Engineer: The target is a four helix bundle protein from Weeksellaceae.

Target sequence: MCHDAVCLMIELAKIPVYRVIFRLHIYIDRVVNAYPKKYYHTIGQRIIKTNLAVVETLYSIATSQGKPQQKHFKRMTRKIDQLKLYMRLSFECRLLKVKQMTCIFREITNIEKQLYLWQQSQKLC

Starting minibinder: NFFRAIYDLAAIILEANPGKSKKLRKKLIKLLEKLQEMQKDGDKDAEEIFKLIEEIYDVMDAMVAA

Predicted complex (target, then binder):
Amino acid sequence: MCHDAVCLMIELAKIPVYRVIFRLHIYIDRVVNAYPKKYYHTIGQRIIKTNLAVVETLYSIATSQGKPQQKHFKRMTRKIDQLKLYMRLSFECRLLKVKQMTCIFREITNIEKQLYLWQQSQKLC
Amino acid sequence: NFFRAIYDLAAIILEANPGKSKKLRKKLIKLLEKLQEMQKDGDKDAEEIFKLIEEIYDVMDAMVAA
């Protein structure tokens, strides 16, 4: 069988929300890497950590079921809310243009929609 | 909350007033009022809400693209 990490990436790639999360992760990482040093080492590091936590929590959702999985869905909601807060703060500090902000929030909304639908499908018995 | 982010972003876009079309501004306001009405109505259909959100983002994207 393939390496655990490679196998997981192949399986995650079949989940539509994974593609949106991964694409957003790369985009946000590039945006943050362009922050001035003052902001890169403060809010930028928080964004980088939260951005990674979203991907890690997706892994936890995908590899769990039942009540543990529902807890991971809730943790994901909190991580996404943190990310929204940091993106809004970045905009207030003039680190983001309004077009970048709109693009990021549209992708986040798509992620939230897909996570909602996924969570509901996991509650049906 | 999920809807709060959409309202906050829309307010930012309206305040920035890209100035490209008064029609798009009016349409965005009408769509946001419709979303608020559906949010208050307990009989809201999730699919209808998601479609309305797509319309809202289509308008916001058009306003910021210009």

Analyst: All structures and binding outcomes here are computed predictions, not measurements.

Engineer: What does the first trial, Ile12Leu in the binder's first helix, do?

Analyst: It brings a large predicted loss, so the starting sequence remains the working design. Ile12 rests against the target's Arg88 and Phe91, while the leucine variant has no reliable placement. Leucine is the same size but branches farther from the backbone, so shape may matter here.

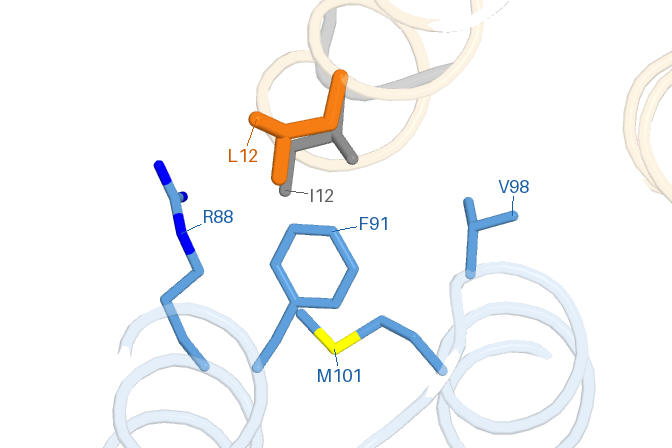
Ile12Leu overlaid on the earlier pose, with the old side chain gray, the new one orange, and target Arg88, Phe91, Val98 and Met101 blue. The close-ups each come from a single predicted structure, whose polar contacts are dashed; a bond that most other predictions lack is treated as absent in the text.

Engineer: How about Ala5Asp, in the same helix?

Analyst: Predicted binding is stronger, and this becomes the working design. Aspartate keeps alanine's contact with target Lys84 and Phe105 and adds salt bridges to Lys84 and Arg88. These plausibly outweigh the like charge of nearby target Glu112 and some lost packing by binder Phe2 and Val64.

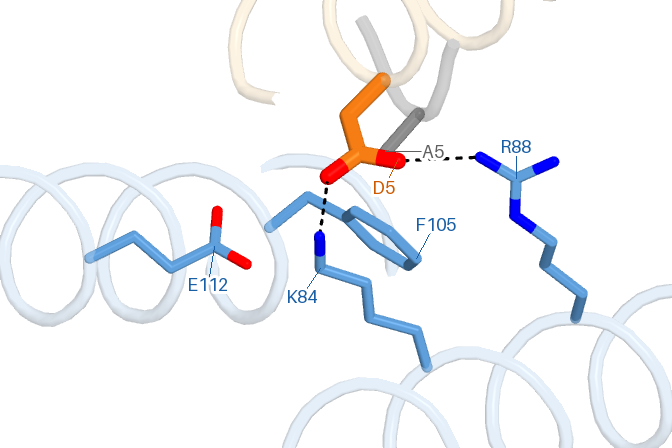
Ala5Asp with target Lys84, Arg88, Phe105 and Glu112.

Engineer: And Ile13Leu?

Analyst: That is a predicted loss, and Ile13 stays. It only grazes target Val98 and Thr102, whereas leucine settles against Val98. The contacts don't explain why closer packing fares worse.

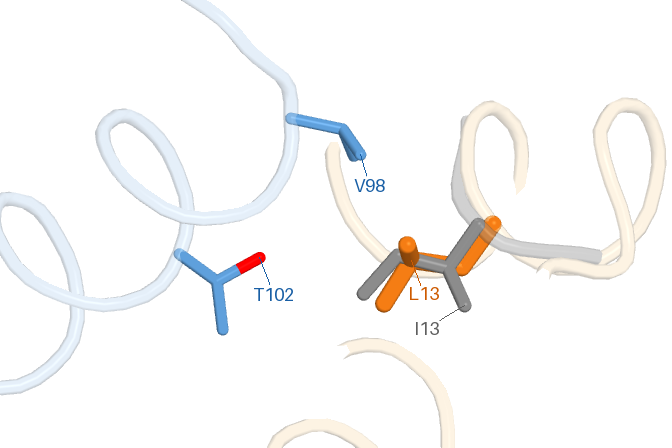
Ile13Leu with target Val98 and Thr102.

Engineer: What happens with Leu9Ile/Glu54Asp, in the first and third helices?

Analyst: The pair gives a predicted gain and joins the working design. Leu9 touches target Thr102, while isoleucine also reaches Met101 and Phe105. The shorter Asp54 keeps the salt bridge to target Arg106 and adds a hydrogen bond involving the backbone. Binder Tyr57 gains contact with target Thr102 but loses its hydrogen bond to Thr109. Either mutation, or both, could be responsible.

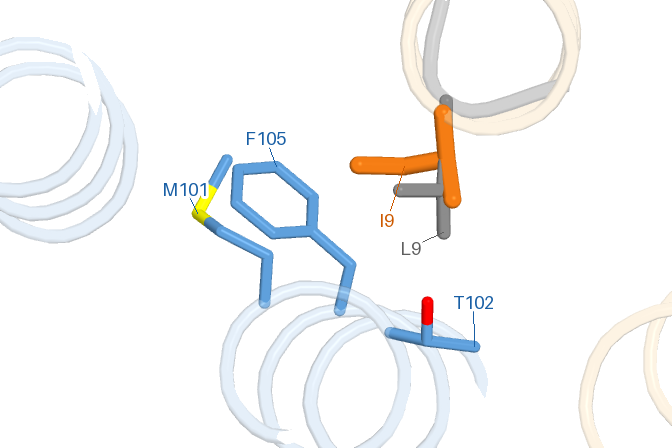
Leu9Ile with target Met101, Thr102 and Phe105.

Engineer: What about Asp61His, in the third helix?

Analyst: Predicted binding is much weaker, so Asp61 stays. Its salt bridge with target Arg106 gives way to a histidine with no stable partner. The binder shifts, losing the bridge from its Asp5 to target Arg88, the hydrogen bond from Asp54 to Arg106, and Tyr57's contact with Thr102. The negative charge probably helps hold the whole binder in position.

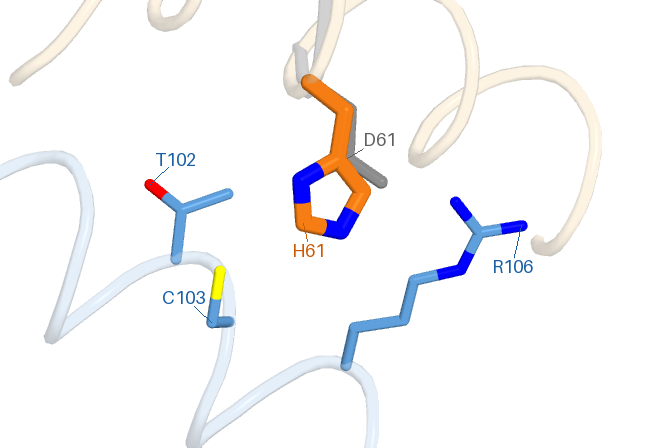
Asp61His with target Thr102, Cys103 and Arg106.

Engineer: How does Asp8Phe/Val64Thr fare?

Analyst: It produces a predicted loss and is set aside. Phe8 keeps aspartate's packing on target Arg88 and reaches Met101, but gives up the salt bridge to Arg88. Thr64 lies against target Lys99 as valine does, with a hydroxyl replacing a methyl. This trial alone cannot separate their effects.

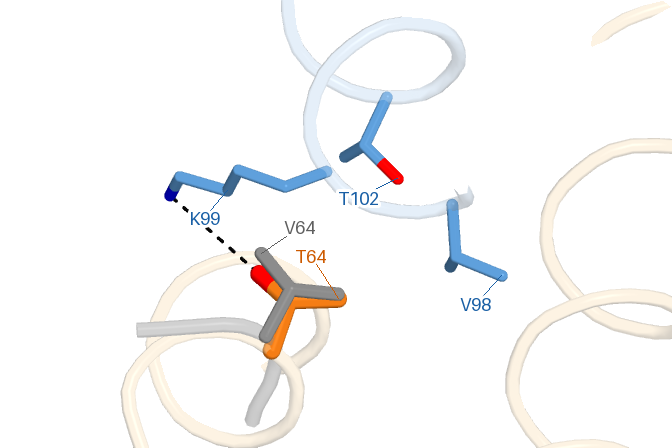
Val64Thr with target Val98, Lys99 and Thr102.

Engineer: And Asp8Phe by itself?

Analyst: Predicted binding is essentially unchanged, and the working design keeps Asp8. The ring's contact with target Met101 may offset the missing bridge to Arg88. That points to Val64Thr as the liability in the pair, perhaps because the hydrocarbon stretch of target Lys99 prefers a nonpolar neighbor.

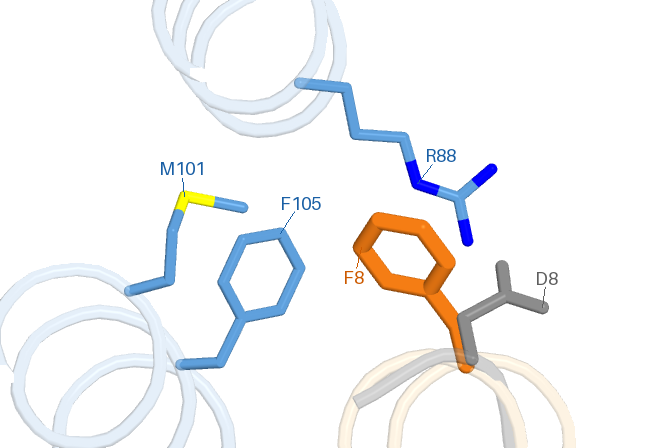
Asp8Phe with target Arg88, Met101 and Phe105.

Engineer: What does Ile12Leu do in the current working design?

Analyst: This time the prediction is about level, and Ile12 stays. Isoleucine now touches target Phe91 and Val98, while leucine retains only Phe91. Since the same mutation is so costly in the starting sequence, any shape preference here seems to depend on the rest of the binder.

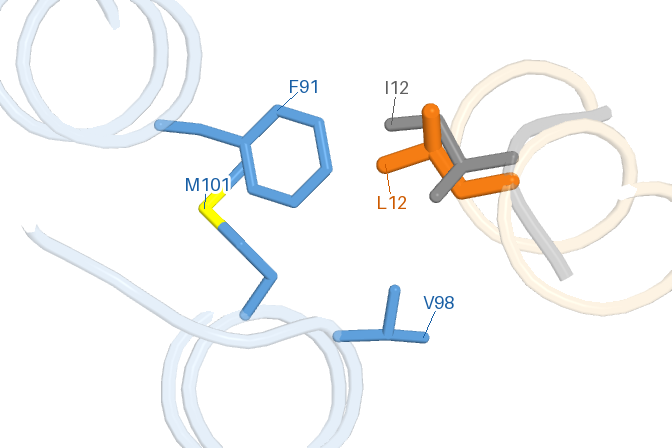
Ile12Leu with target Phe91, Val98 and Met101.

Engineer: Next is Tyr7Phe/Ile13Val/Ile53Val.

Analyst: Together they yield a predicted gain, and all are carried forward. Binder position 7 has no lasting target contact with either ring. Before and after, position 13 merely brushes target Val98 and Thr102, and position 53 brushes Thr109. Each side chain gets a little smaller, which might ease packing, but the contacts don't account for the gain.

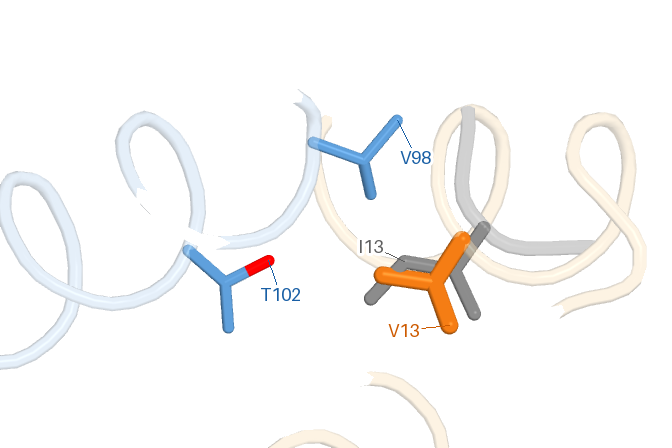
Ile13Val with target Val98 and Thr102.

Engineer: What comes of Phe2Val/Asp61Ser?

Analyst: A large predicted loss, and neither is kept. Phe2 lies against target Thr109 and Lys113, and Asp61 pairs with Arg106, but the variant finds no dependable pose. Valine offers less surface than the ring, and serine has no charge. Losing that charge may be enough, as with histidine, though the effects aren't separated.

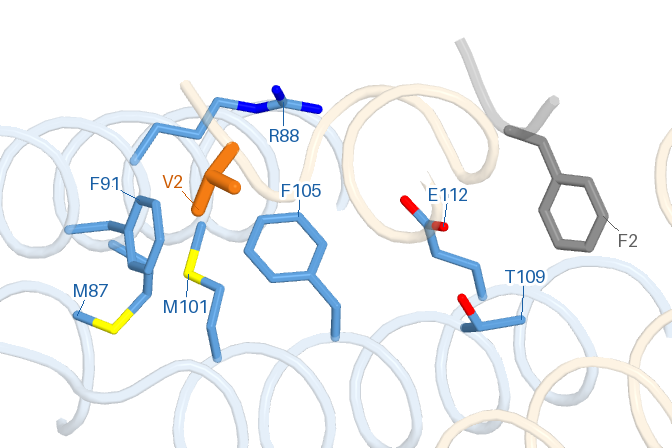
Phe2Val overlaid on the earlier pose, with target residues including Phe105, Thr109 and Glu112.

Engineer: And Ile12Leu/Leu24Gln/Val64Thr?

Analyst: Binding is predicted to be far weaker, so the working design stands. Leu12 again keeps target Phe91 and loses Val98, while Thr64 still meets Lys99. Binder position 24, in the second helix, has no consistent target contact either way, so glutamine might disturb the binder's own fold. Thr64 is suspect again, but no mutation is isolated.

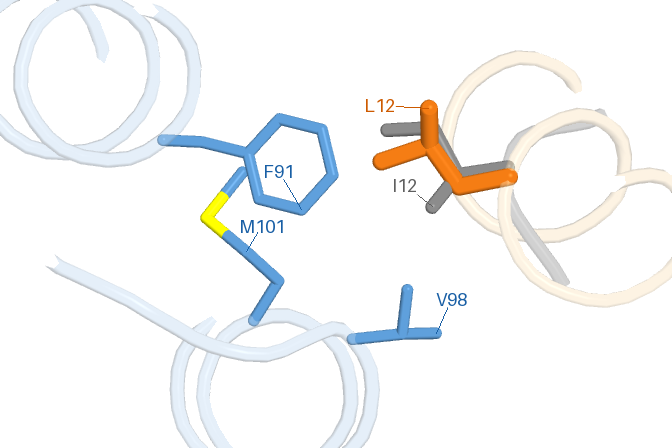
Ile12Leu with target Phe91, Val98 and Met101.

Engineer: What about Asp5Gly?

Analyst: Predicted binding strengthens, and Gly5 enters the working design. Aspartate's bridges to target Lys84 and Arg88 disappear, as does its closeness to Glu112, and glycine only skims Lys84 and Phe105. Binder Asn1 gains backbone hydrogen bonds with target Asp81 and Lys84, and binder Ala46 meets target Tyr116. Meanwhile, binder Asp8 loses its packing on Arg88, and Asp54 lets go of Arg106.

Both aspartate and glycine improve on what precedes them, possibly by different routes: one supplies charge pairs, while the other removes a repulsion and lets the binder reseat.

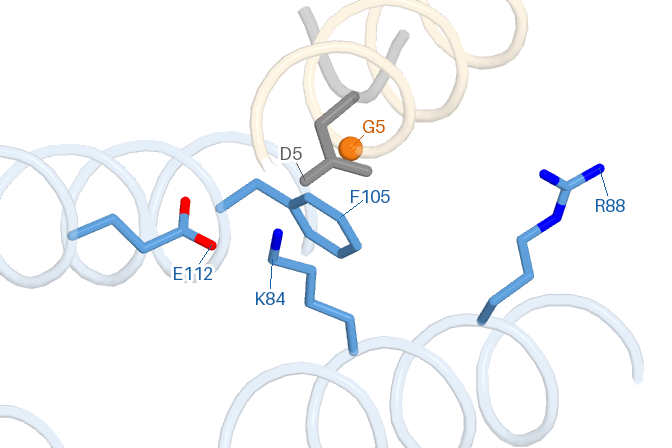
Asp5Gly with target Lys84, Arg88, Phe105 and Glu112.

Engineer: How does Val53Ile turn out?

Analyst: It is a predicted loss, so Val53 remains. Valine lightly touches target Thr109 and Lys113, and isoleucine only Thr109. Binder Asn1 loses its hydrogen bonds to target Asp81 and Lys84, and binder Phe2 comes off Thr109. The extra methyl may nudge the start of the first helix out of place. This isolates a preference for valine, at least alongside Gly5.

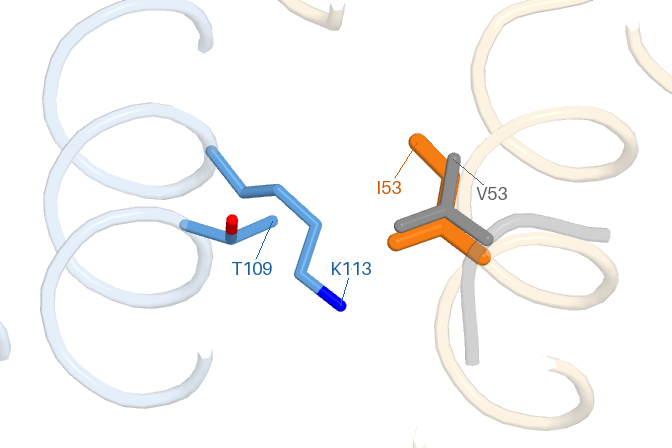
Val53Ile with target Thr109 and Lys113.

Engineer: What of Phe50Asp/Asp54Phe/Val64Trp, all in the third helix?

Analyst: Predicted binding falls sharply, and none is retained. In the working design, Phe50 covers target Lys113, Tyr116 and Leu117, Asp54 now pairs with Lys113, and Val64 meets Lys99. The variant has no trustworthy pose. Putting charge on a largely nonpolar patch, removing a salt bridge and crowding valine's place could each contribute.

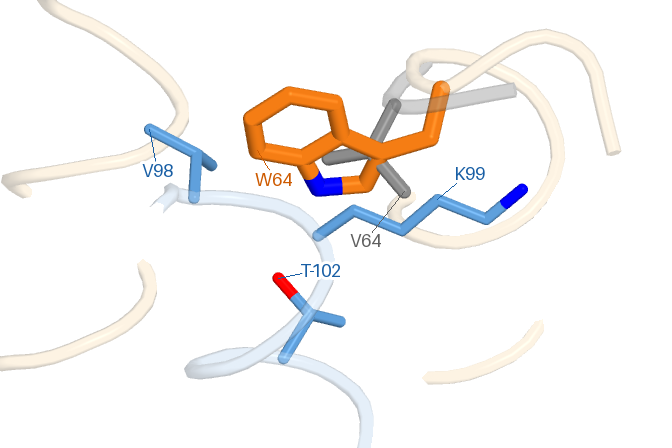
Val64Trp overlaid on the earlier pose, with target Val98, Lys99 and Thr102.

Engineer: And Ile9Val/Ile12Met/Tyr57His?

Analyst: The result is a large predicted loss, leaving the working design as it is. Ile9 sits against target Met101, Thr102 and Phe105, and Ile12 against Phe91 and Val98. Tyr57 packs along target Phe105, Arg106 and Thr109, hydrogen bonding to Phe105's backbone and once more to Thr109. The variant cannot be placed with confidence. Valine is smaller, methionine more flexible, and histidine lacks tyrosine's reach, so any of them might loosen the fit.

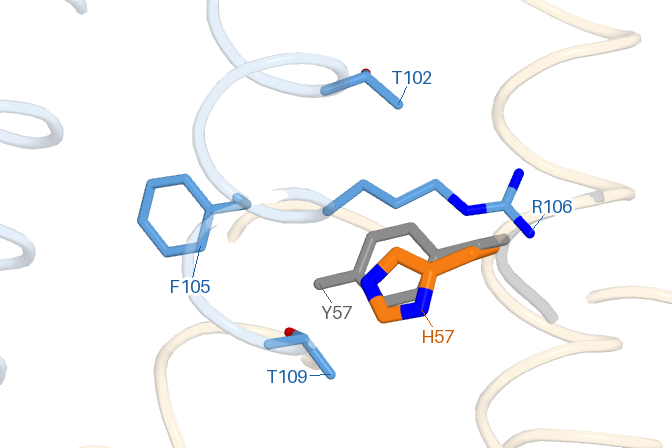
Tyr57His overlaid on the earlier pose, with target Thr102, Phe105, Arg106 and Thr109.

Engineer: What does Asn1Glu/Tyr57Asp/Val64Trp give?

Analyst: Much weaker predicted binding, and these mutations are dropped. No convincing pose replaces the one in which Asn1 bonds with target Asp81 and Lys84, Tyr57 spans Phe105, Arg106 and Thr109, and Val64 touches Lys99. Glutamate might be repelled by Asp81, aspartate cannot supply tyrosine's ring, and tryptophan may be too bulky. Their shares of the loss are unknown.

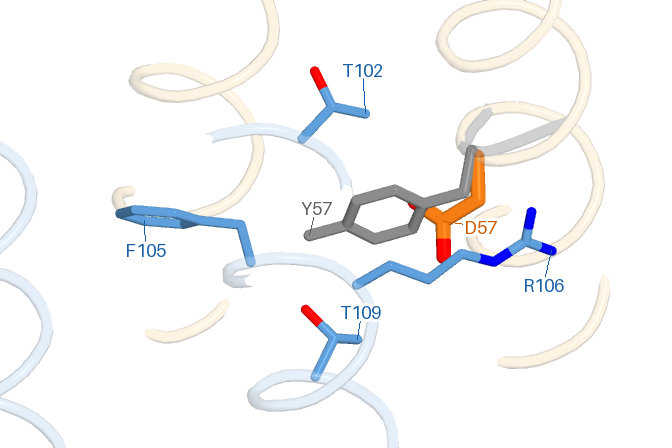
Tyr57Asp overlaid on the earlier pose, with target Thr102, Phe105, Arg106 and Thr109.

Engineer: Which design is best overall?

Analyst: The one carrying Ala5Gly/Tyr7Phe/Leu9Ile/Ile13Val/Ile53Val/Glu54Asp relative to the start. Its predicted binding is far stronger, and its interface is modeled with confidence.

Final sequence: NFFRGIFDIAAIVLEANPGKSKKLRKKLIKLLEKLQEMQKDGDKDAEEIFKLVDEIYDVMDAMVAA

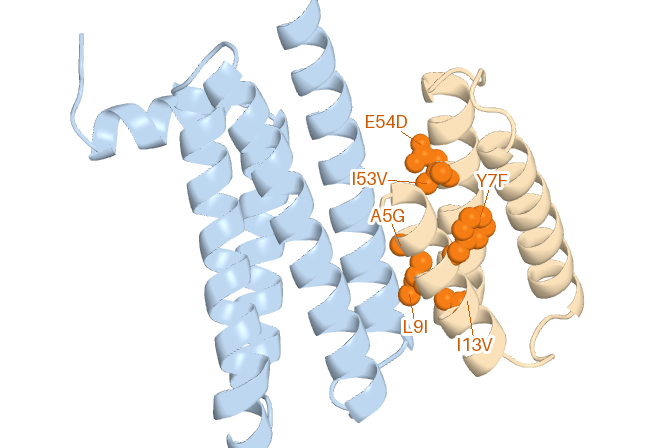
The final complex, with the target pale blue, the binder pale orange, and side chains that differ from the start as orange spheres.

Engineer: So what does this target want from a binder?

Analyst: The predictions favor nonpolar packing from the binder's first and third helices, supported by acidic side chains. In the first helix, Ile9 and Ile12 cover the target's Phe91, Val98, Met101, Thr102 and Phe105, with Ala16 also on Val98. Aromatic rings serve elsewhere: binder Phe2 on target Thr109, Glu112 and Lys113, Phe50 on Lys113, Tyr116 and Leu117, and the hydrogen-bonding Tyr57 along Phe105, Arg106 and Thr109. These rings are only replaced alongside other mutations, so their individual worth is inferred.

Binder Asp58 and Asp61 pair with target Arg106, and Asp54 with Lys113. The case for charge is clearest at position 61, while position 8 tolerates phenylalanine. Small residues are favored at the margins: glycine at 5, where it accompanies Asn1's hydrogen bonds with target Asp81 and Lys84, and valine at 53 and 64.

The predictions argue against losing the acid at 61, leucine at 13, isoleucine at 53, and probably polar or bulky residues at 64. Leucine at 12 is at best neutral, and combinations that replace the binder's interface rings consistently fare poorly.